# Design review: an antibody Fv against a HicA family toxin

The starting design was an antibody Fv modelled against a bacterial HicA family toxin from a type II toxin-antitoxin system. It lay across the target's strands, with the heavy chain reaching a helix and the light chain covering a loop.

Target sequence: MTKLPRLKGQELIAALRKAGFEVLRVKGSHHFLQHPDGRRTVVPVHRGETIGPGLMGKILSDCEITPEELLKLL

Starting design: VH: QVQLQQSGAELVRPGTSVKVSCKASGYTFTSSIMEWIKQRPGQGLEWIGVIAPFYGITNYNEKFRVKATLTADKSSSTAYMQLSSLTSDDSAVYFCARSTRNYWGQGTLVTVSA VL: DIVMTQAAPSVPVTPGESVSISCRSSKSLRSKNGNYFLFWFLQRPGQSPQVLIYRASERFSGVPDRFSGSGSGTAFTLRISRVEAEDVGVYYCMQNRVFDDTFGSGTRLEIK

Modelled complex:
């Protein structure tokens, strides 16, 4: 069973960009990303903080990316 | 199968509010962002905004920031849109859709009439 | 904001023939990876919009291959070959290049 990596928001955004997502709007700490195929997600970016496992799972579900696929994008 | 079931048609008076529901089934409600779209009769489609149901985070088209309030109830897998201070310009069909735009609710007709 | 323009409000077609529907954007819809942030929808009478094409040229699952999308930059075309009676409806383009989606005004396909 592949464990979710502990990433900061900026690191997750960088991985998602490699998967074709772009940051299209920022509202406070919330970065709104969209892929050309319509998939959208929100990544919170707080300096020095990692994304918790519950939220990480939700973001990956929004993006339809498995933990294994995410690891390849790091 | 993924379904988005919207509440029934509404006939309402100017100056009041209305709340449209969109109940999701066939997928985990909190795992996808929900879109809302307006279509006036004989006119095109306008994007209203989105809600991320996991935390209730929203983002609105500026045109609708005051008019519409998007909420979600995770326990019932239902998204809501409230329209306030209704005028005849708010008479339209309102759709919910998943962010991939491949699943849409059936639409809710809102008619604002004195 | 990106303005989407569909110059033709309606297009007549004889069943079995082909038709093209045009859409222009006020700004480039190109992604950093070379894809396009452009959807095509069909709305049949009394129904919700249905996705036909995403990324300008990719058919959604279950969409017949007689529907095809093309174009680049700011100019896009939906082509429908061998038009059938069930293709009647309004065709919308939509950009999702900026966060606030915007739609073209629609082009009604009319069977003669």
């Amino acid at each position: 069973m592949t464990k979710l990596p502990r990433l900061k928001g900026q690191e997750l955004i960088a991985a998602l960009r490699k998967a074709g997502f772009e940051v299209l709007r920022v509202k406070g700490s919330h970065h709104f990303l969209q892929h050309p195929d319509g998939r959208r997600t929100v990544v919170p970016v707080h300096r020095g903080e990692t994304i918790g496992p519950g939220l990480m799972g939700k973001i990956l579900s929004d993006c339809e990316i498995t933990p294994e696929e995410l690891l390849k994008l790091l | 199968q993924v379904q988005l079931q919207q509440s029934g048609a509404e006939l309402v008076r100017p100056g009041t509010s209305v709340k449209v529901s969109c109940k999701a089934s066939g997928y985990t409600f909190t795992s996808s962002i929900m879109e809302w779209i307006k279509q006036r009769p004989g006119q095109g489609l306008e994007w209203i905004g989105v809600i991320a149901p996991f935390y209730g985070i929203t983002n609105y088209n500026e045109k609708f920031r005051v008019k519409a309030t998007l909420t979600a109830d995770k326990s019932s897998s239902t998204a809501y849109m409230q329209l306030s201070s209704l005028t005849s310009d708010d008479s339209a069909v309102y759709f919910c859709a998943r962010s991939t735009r491949n699943y849409w609710g059936q639409g809710t007709l809102v008619t604002v009439s004195a | 904001d990106i303005v989407m323009t569909q110059a033709a409000p309606s297009v007549p077609v004889t069943p079995g023939e082909s038709v093209s529907i045009s859409c222009r954007s006020s700004k480039s819809l190109r992604s950093k990876n070379g894809n396009y942030f452009l959807f095509w929808f069909l709305q049949r009478p009394g129904q919700s919009p249905q996705v036909l094409i995403y990324r300008a040229s990719e058919r959604f699952s279950g969409v017949p291959d007689r529907f095809s999308g093309s174009g680049s930059g700011t100019a896009f075309t939906l082509r429908i070959s061998r038009v059938e009676a069930e293709d009647v409806g309004v065709y919308y383009c939509m950009q999702n290049r900026v966060f606030d989606d915007t739609f073209g005004s629609g082009t009604r396909l009319e069977i003669k």

Residues are numbered sequentially along each chain, without an antibody numbering scheme, and binder residues are marked heavy or light. Target R40 sat at the center of the interface, forming salt bridges with heavy E35 and light D101. CDR-H2 stretched from target R25 and F32 to the helix bearing target L55 and K58, while light-chain aromatic rings lined target H35 through G38.

All binding effects described here were estimated from computed structures, and none has been checked by experiment. Each round applied one or more swaps to the parent, the best design up to that point.

## 1. Light F39->S

Computed binding went down sharply with light F39->S. The CDR-L1 phenylalanine had rested against target D37 and G38, where glycine leaves the backbone accessible to a flat ring. A small, polar serine probably could not replace that surface, although the variant's pose was too uncertain to inspect. The starting design remained the parent.

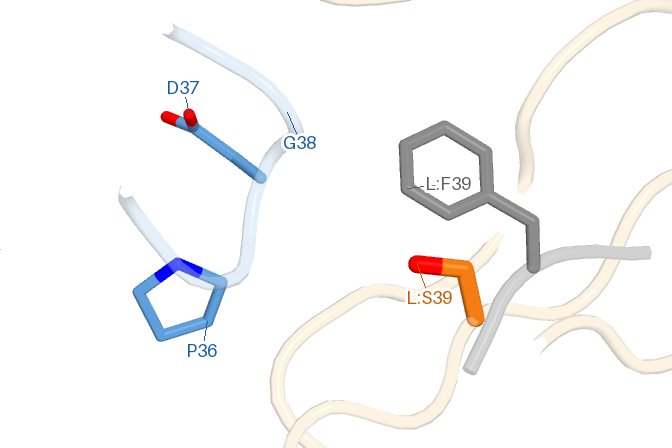
Light F39->S beside target P36, D37 and G38, with the old side chain in gray, the new one in orange and target residues in blue. Here and below, any dashes link polar atoms that lie close in one sampled model; the discussion ignores those that don't recur across predictions.

## 2. Heavy I57->M + light D100->V

Heavy I57->M + light D100->V gave a poorer predicted binder and was dropped. Methionine kept the isoleucine's contacts with target H30 and F32. Valine gave up the aspartate's salt bridge to target R25 and found no stable partner, and neighboring light F99 stopped packing against target R40. The lost charge pair is a plausible cause, but neither swap was tried alone.

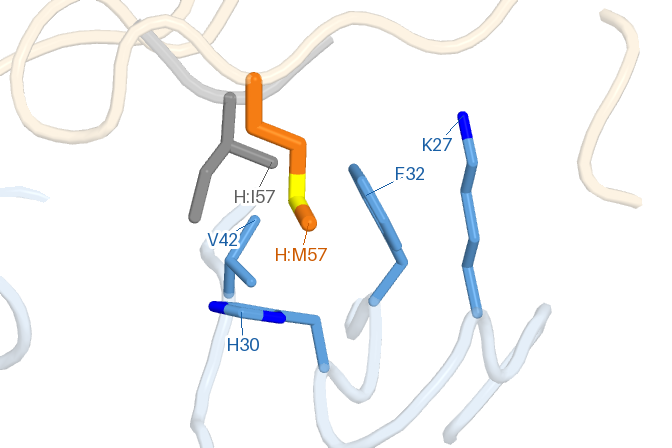
Heavy I57->M with target K27, H30, F32 and V42.

## 3. Heavy N59->Y

Heavy N59->Y underperformed the parent in silico and was not kept. The CDR-H2 asparagine had hydrogen-bonded to target R25 while touching both that residue and target F32. Tyrosine preserved the arginine interactions but lost the phenylalanine, and heavy Y55 gained a contact with target H30. The compact amide may simply have fitted this stretch of sheet better.

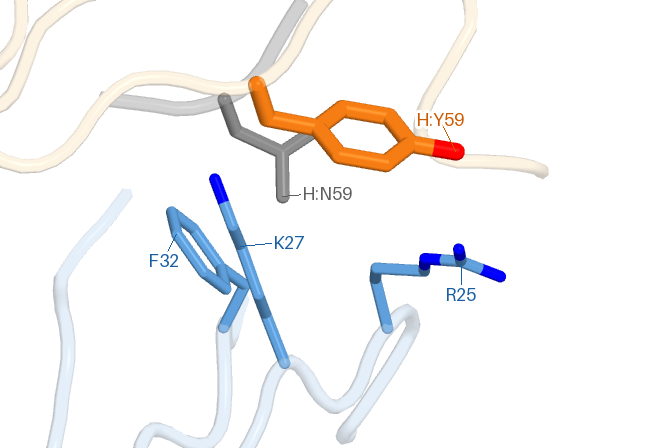
Heavy N59->Y near target R25, K27 and F32.

## 4. Heavy Y55->L

With heavy Y55->L, computed binding went up, and the variant became the parent. Leucine lay against target L55, as tyrosine had. The gains appeared in CDR-H1, where heavy T30 and S31 formed hydrogen bonds to target K58 and the backbone of heavy S31 bonded to target S61. The smaller side chain may have satisfied the hydrophobic patch while letting the neighboring loop settle against the helix.

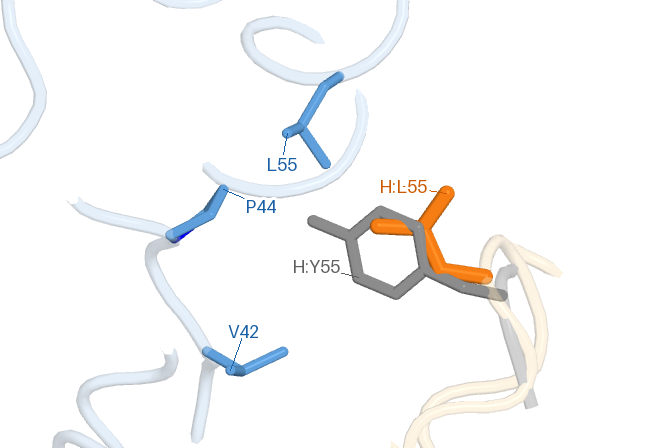
Heavy Y55->L among target V42, P44 and L55.

## 5. Heavy S99->A

Heavy S99->A left computed binding essentially unchanged, so the parent kept its serine. Either residue at this CDR-H3 position sat against target R40, suggesting that the hydroxyl contributed little in this parent.

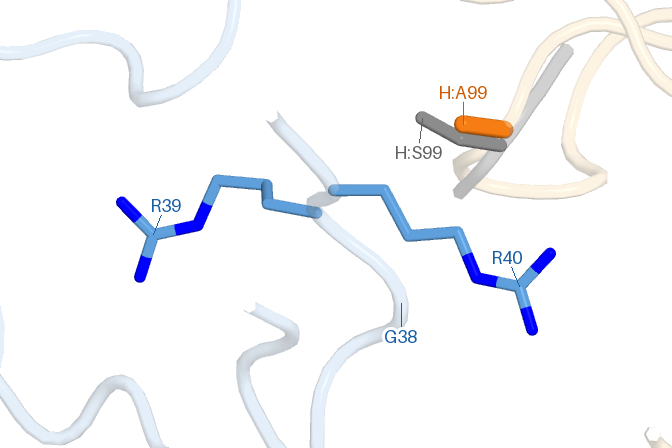
Heavy S99->A alongside target G38, R39 and R40.

## 6. Heavy S31->I + heavy I57->H + light S31->L

A far poorer predicted binder came from heavy S31->I + heavy I57->H + light S31->L, and it was discarded. In the parent, heavy S31 bonded to target K58 and S61, heavy I57 covered target H30, F32 and V42, and light S31 only grazed target E22 and P36. The variant could not be placed reliably on the target. Removing a hydroxyl at the helix or making a hydrophobic contact more polar could each have been costly, but no single swap can be blamed.

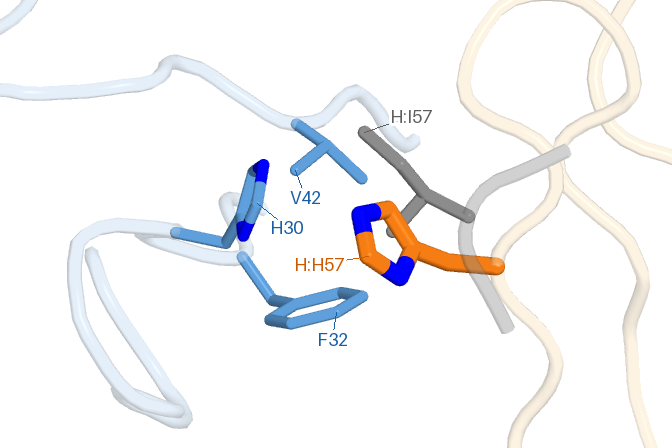
Heavy I57->H with target H30, F32 and V42.

## 7. Light F99->L

Light F99->L was expected to hurt binding, and the phenylalanine stayed. This CDR-L3 residue had spanned target L24, R25, F32 and R40, with a backbone hydrogen bond to the last. Leucine reached only target L24 and R25, and its backbone bonded to R25 instead. Heavy R101 also lost its bond to the backbone of target G38. The ring's breadth seemed necessary to reach across the strands.

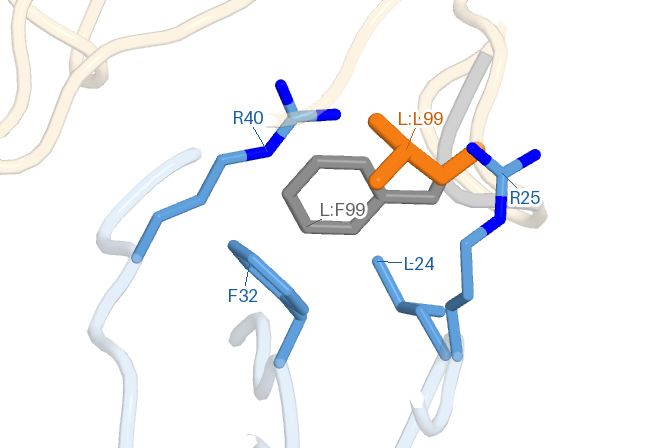
Light F99->L against target L24, R25, F32 and R40.

## 8. Heavy S31->N + heavy S32->R

Heavy S31->N + heavy S32->R outperformed the parent in silico, and both swaps were carried forward. Asparagine kept the hydrogen bond to target K58 and leaned on target S61. Heavy S32 had offered only a backbone bond to target D62, whereas arginine bonded to the backbone of target S61 and formed a salt bridge with target E64.

Elsewhere, the backbones of heavy I33 and Y60 gained bonds to target D62 and R25, respectively, and heavy S99 traded its contact with target R40 for a bond to the backbone of target G38. A long, positive side chain plausibly suited the acidic end of the helix, though its share of the gain was not isolated.

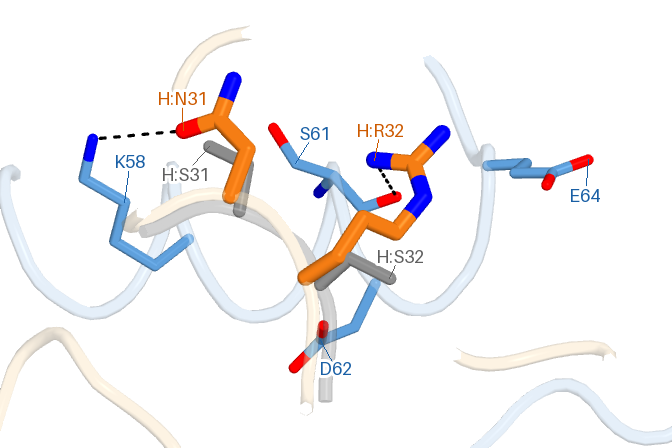
Heavy S31->N + heavy S32->R beside target K58, S61, D62 and E64.

## 9. Heavy R101->Q

Computed binding went down after heavy R101->Q, so the parent stood. The arginine had hydrogen-bonded to target Q34 despite lying near the positive charge of target R40. Glutamine removed that repulsion but made no lasting contact. Bonds from heavy S99 to the target backbone at G38 and R40 disappeared, as did one from light N96 to the backbone of target P36. The arginine's support for this network apparently outweighed its electrostatic cost.

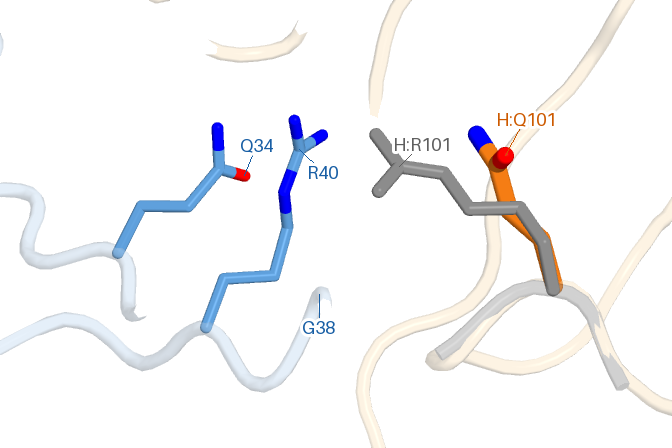
Heavy R101->Q near target Q34, G38 and R40.

## 10. Heavy T100->N + light S31->T

The pair heavy T100->N + light S31->T underperformed in silico and was set aside. Asparagine stayed against target G38 and R39 and added a bond between its backbone and that of G38. Light T31, like the serine, merely brushed target E22 and P36. However, adjacent light K32 let go of target E22, and heavy T30 no longer packed against target K58. Those indirect losses may explain the result, but cannot be traced to either swap.

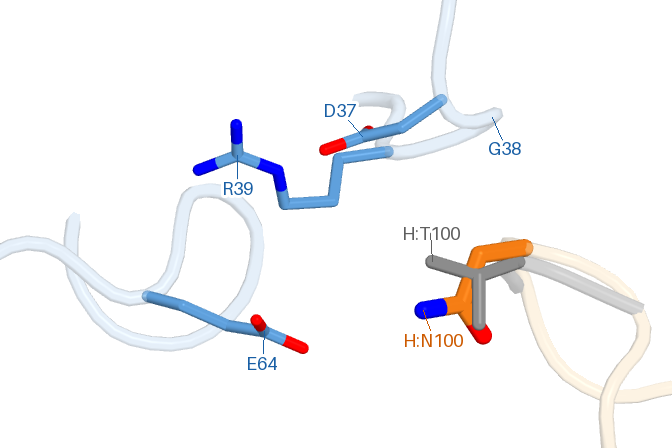
Heavy T100->N with target D37, G38, R39 and E64.

## 11. Heavy S99->V

Heavy S99->V produced a much poorer predicted binder and was rejected. Serine had bonded to the target backbone at G38 and R40, while valine held no consistent contact. Heavy E35 and W47 lost their packing against target R40, and heavy T30 against target K58. New contacts from heavy L55, T100 and R101 evidently did not compensate. Since alanine had been tolerated earlier, disturbance around target R40 seems a likelier cause than the missing hydroxyl alone.

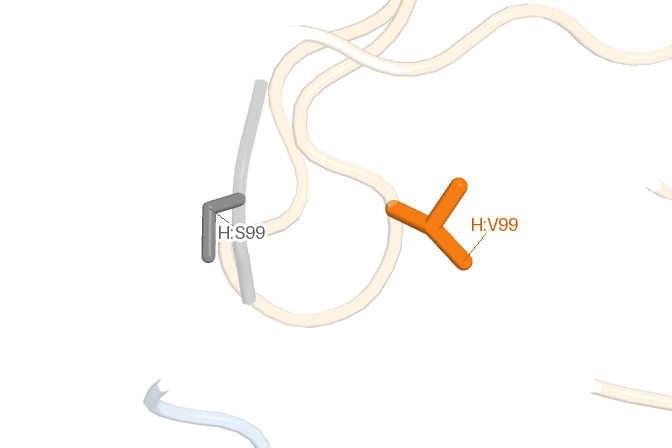
Heavy S99->V, with the old binder laid onto the new pose and no target residue close enough to draw.

## 12. Light F37->V

Light F37->V made little difference to computed binding and was not adopted. The ring had touched target E22, H35 and P36, of which valine retained only the proline. Light N33 gained a bond to the backbone of target G20, while heavy E35 and W47 lost packing against target R40 and heavy T58 lost its backbone bond to target K27. The ring appeared dispensable. The same packing losses at target R40 had occurred in round 11, so they alone cannot explain that steep drop.

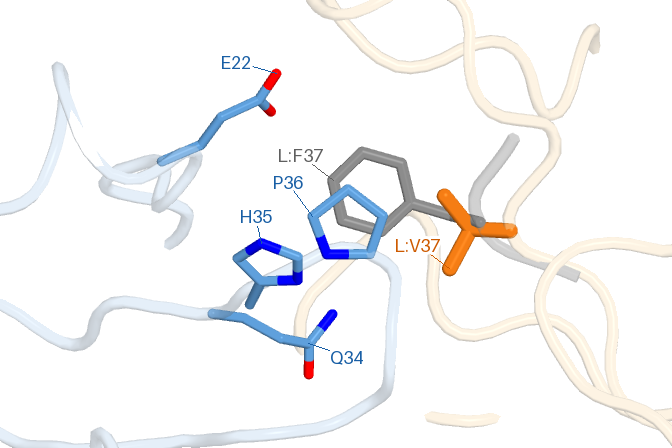
Light F37->V beside target E22, Q34, H35 and P36.

## 13. Heavy S99->Y

Heavy S99->Y was expected to hurt binding, and serine was again retained. Tyrosine scarcely reached target R40 and made none of the serine's bonds to the target backbone. Heavy T100 and R101 found new backbone partners, but heavy I33 came away from target T41, and heavy R32 lost its salt bridge to target E64 while settling against target S61. The ring probably shifted the pose. Size alone was no guide, however, because the smaller valine had fared worse.

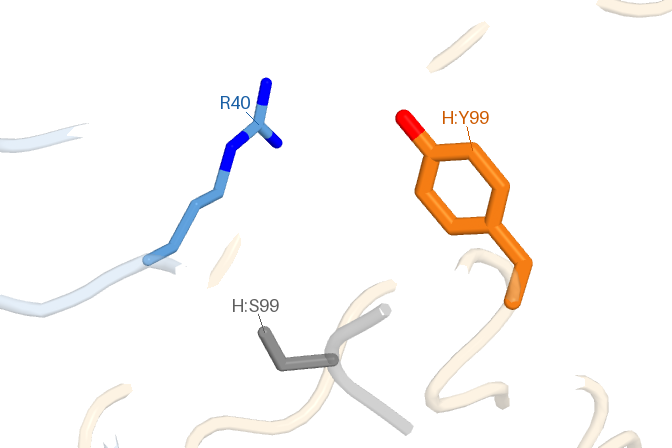
Heavy S99->Y near target R40, with the old binder laid onto the new pose.

## 14. Heavy I33->L + heavy A52->D + light N96->I

Computed binding went up with heavy I33->L + heavy A52->D + light N96->I, making this the new parent. Leucine maintained contact with target R40 and T41 but lost the backbone bond to target D62. Where alanine had only skimmed target V42, aspartate pressed against it and formed a salt bridge with target K58, though close to negatively charged target D62. Light I96 kept its packing and backbone bond at target Q34, giving up the amide's bonds to target Q34 and P36.

Heavy T30 and N31 released target K58, while heavy N31 bonded to target S61, the backbone of heavy R32 bonded to target D62, and heavy L55 reached target V42. Giving the lysine a charged partner is an attractive explanation, but these swaps were only assessed together.

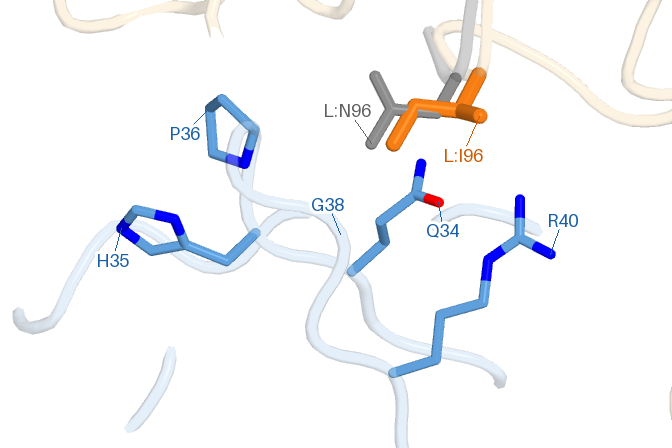
Light N96->I among target Q34, H35, P36, G38 and R40.

## 15. Heavy S99->T + light F37->A

Heavy S99->T + light F37->A roughly matched the parent in silico and did not replace it. Threonine exchanged the serine's bond to the backbone of target G38 for contact with target R40. Alanine gave up the ring's coverage of target E22, Q34 and H35 and hardly met P36, while light D100 regained its salt bridge to target R25. Both swaps seemed tolerable, although opposing effects could have cancelled.

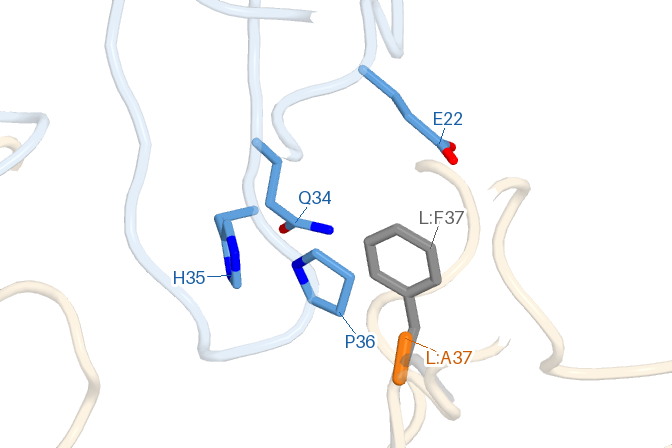
Light F37->A with target E22, Q34, H35 and P36.

## 16. Heavy I57->V

Computed binding held about level with heavy I57->V, and the parent was kept. Valine still covered target H30 and F32, so isoleucine's extra carbon apparently added little. Heavy S99 lost its bond to the backbone of target G38 at no evident cost.

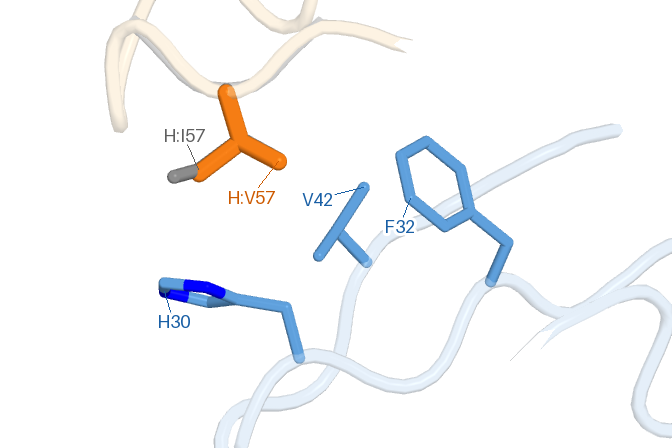
Heavy I57->V beside target H30, F32 and V42.

## The final design and what the predictions favor

The best design came from round 14. It carried heavy S31->N + S32->R + I33->L + A52->D + Y55->L, together with light N96->I. It was a far better predicted binder than the start, and its interface was modelled with confidence.

Final design: VH: QVQLQQSGAELVRPGTSVKVSCKASGYTFTNRLMEWIKQRPGQGLEWIGVIDPFLGITNYNEKFRVKATLTADKSSSTAYMQLSSLTSDDSAVYFCARSTRNYWGQGTLVTVSA VL: DIVMTQAAPSVPVTPGESVSISCRSSKSLRSKNGNYFLFWFLQRPGQSPQVLIYRASERFSGVPDRFSGSGSGTAFTLRISRVEAEDVGVYYCMQIRVFDDTFGSGTRLEIK

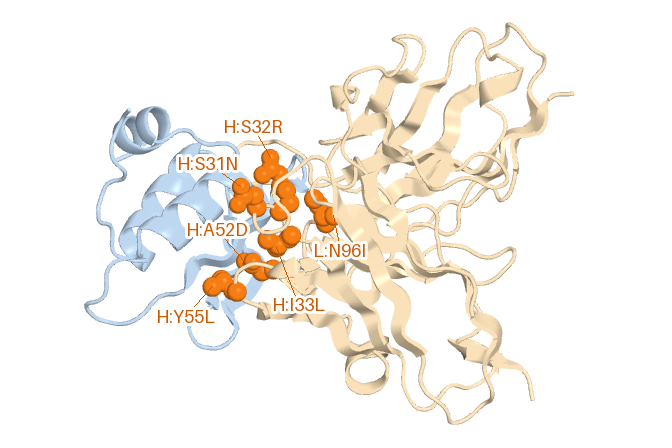
The whole final complex, with the target in pale blue, the binder in pale orange and side chains that differ from the start as orange spheres.

Across the target's strands and adjoining loop, the predictions favored aromatic rings at light F39, over target D37 and G38, and at light F99, spanning target L24, R25, F32 and R40. They also favored a compact amide at heavy 59, arginine at heavy 101 and a branched aliphatic residue at heavy 57. Acidic heavy E35 and light D101 paired with target R40, and light R97 with target E22, although none of these was varied.

Every improvement brought new contacts with the target helix running from G54 to D62. The favored arrangement had leucine at heavy 55 against target V42 and L55, asparagine at heavy 31 by target S61, arginine at heavy 32 reaching target E64, and aspartate at heavy 52 facing target K58. Of these, only the leucine was tested alone. Aliphatic heavy L33 and light I96, against target R40 and Q34 respectively, arrived with the aspartate.

The predictions argued against shrinking light F39 or F99, placing tyrosine at heavy 59, or replacing heavy R101 merely to relieve charge repulsion. Light F37 tolerated smaller side chains. Heavy 99 was best kept as serine, with alanine or threonine as apparently neutral alternatives and valine and tyrosine to be avoided.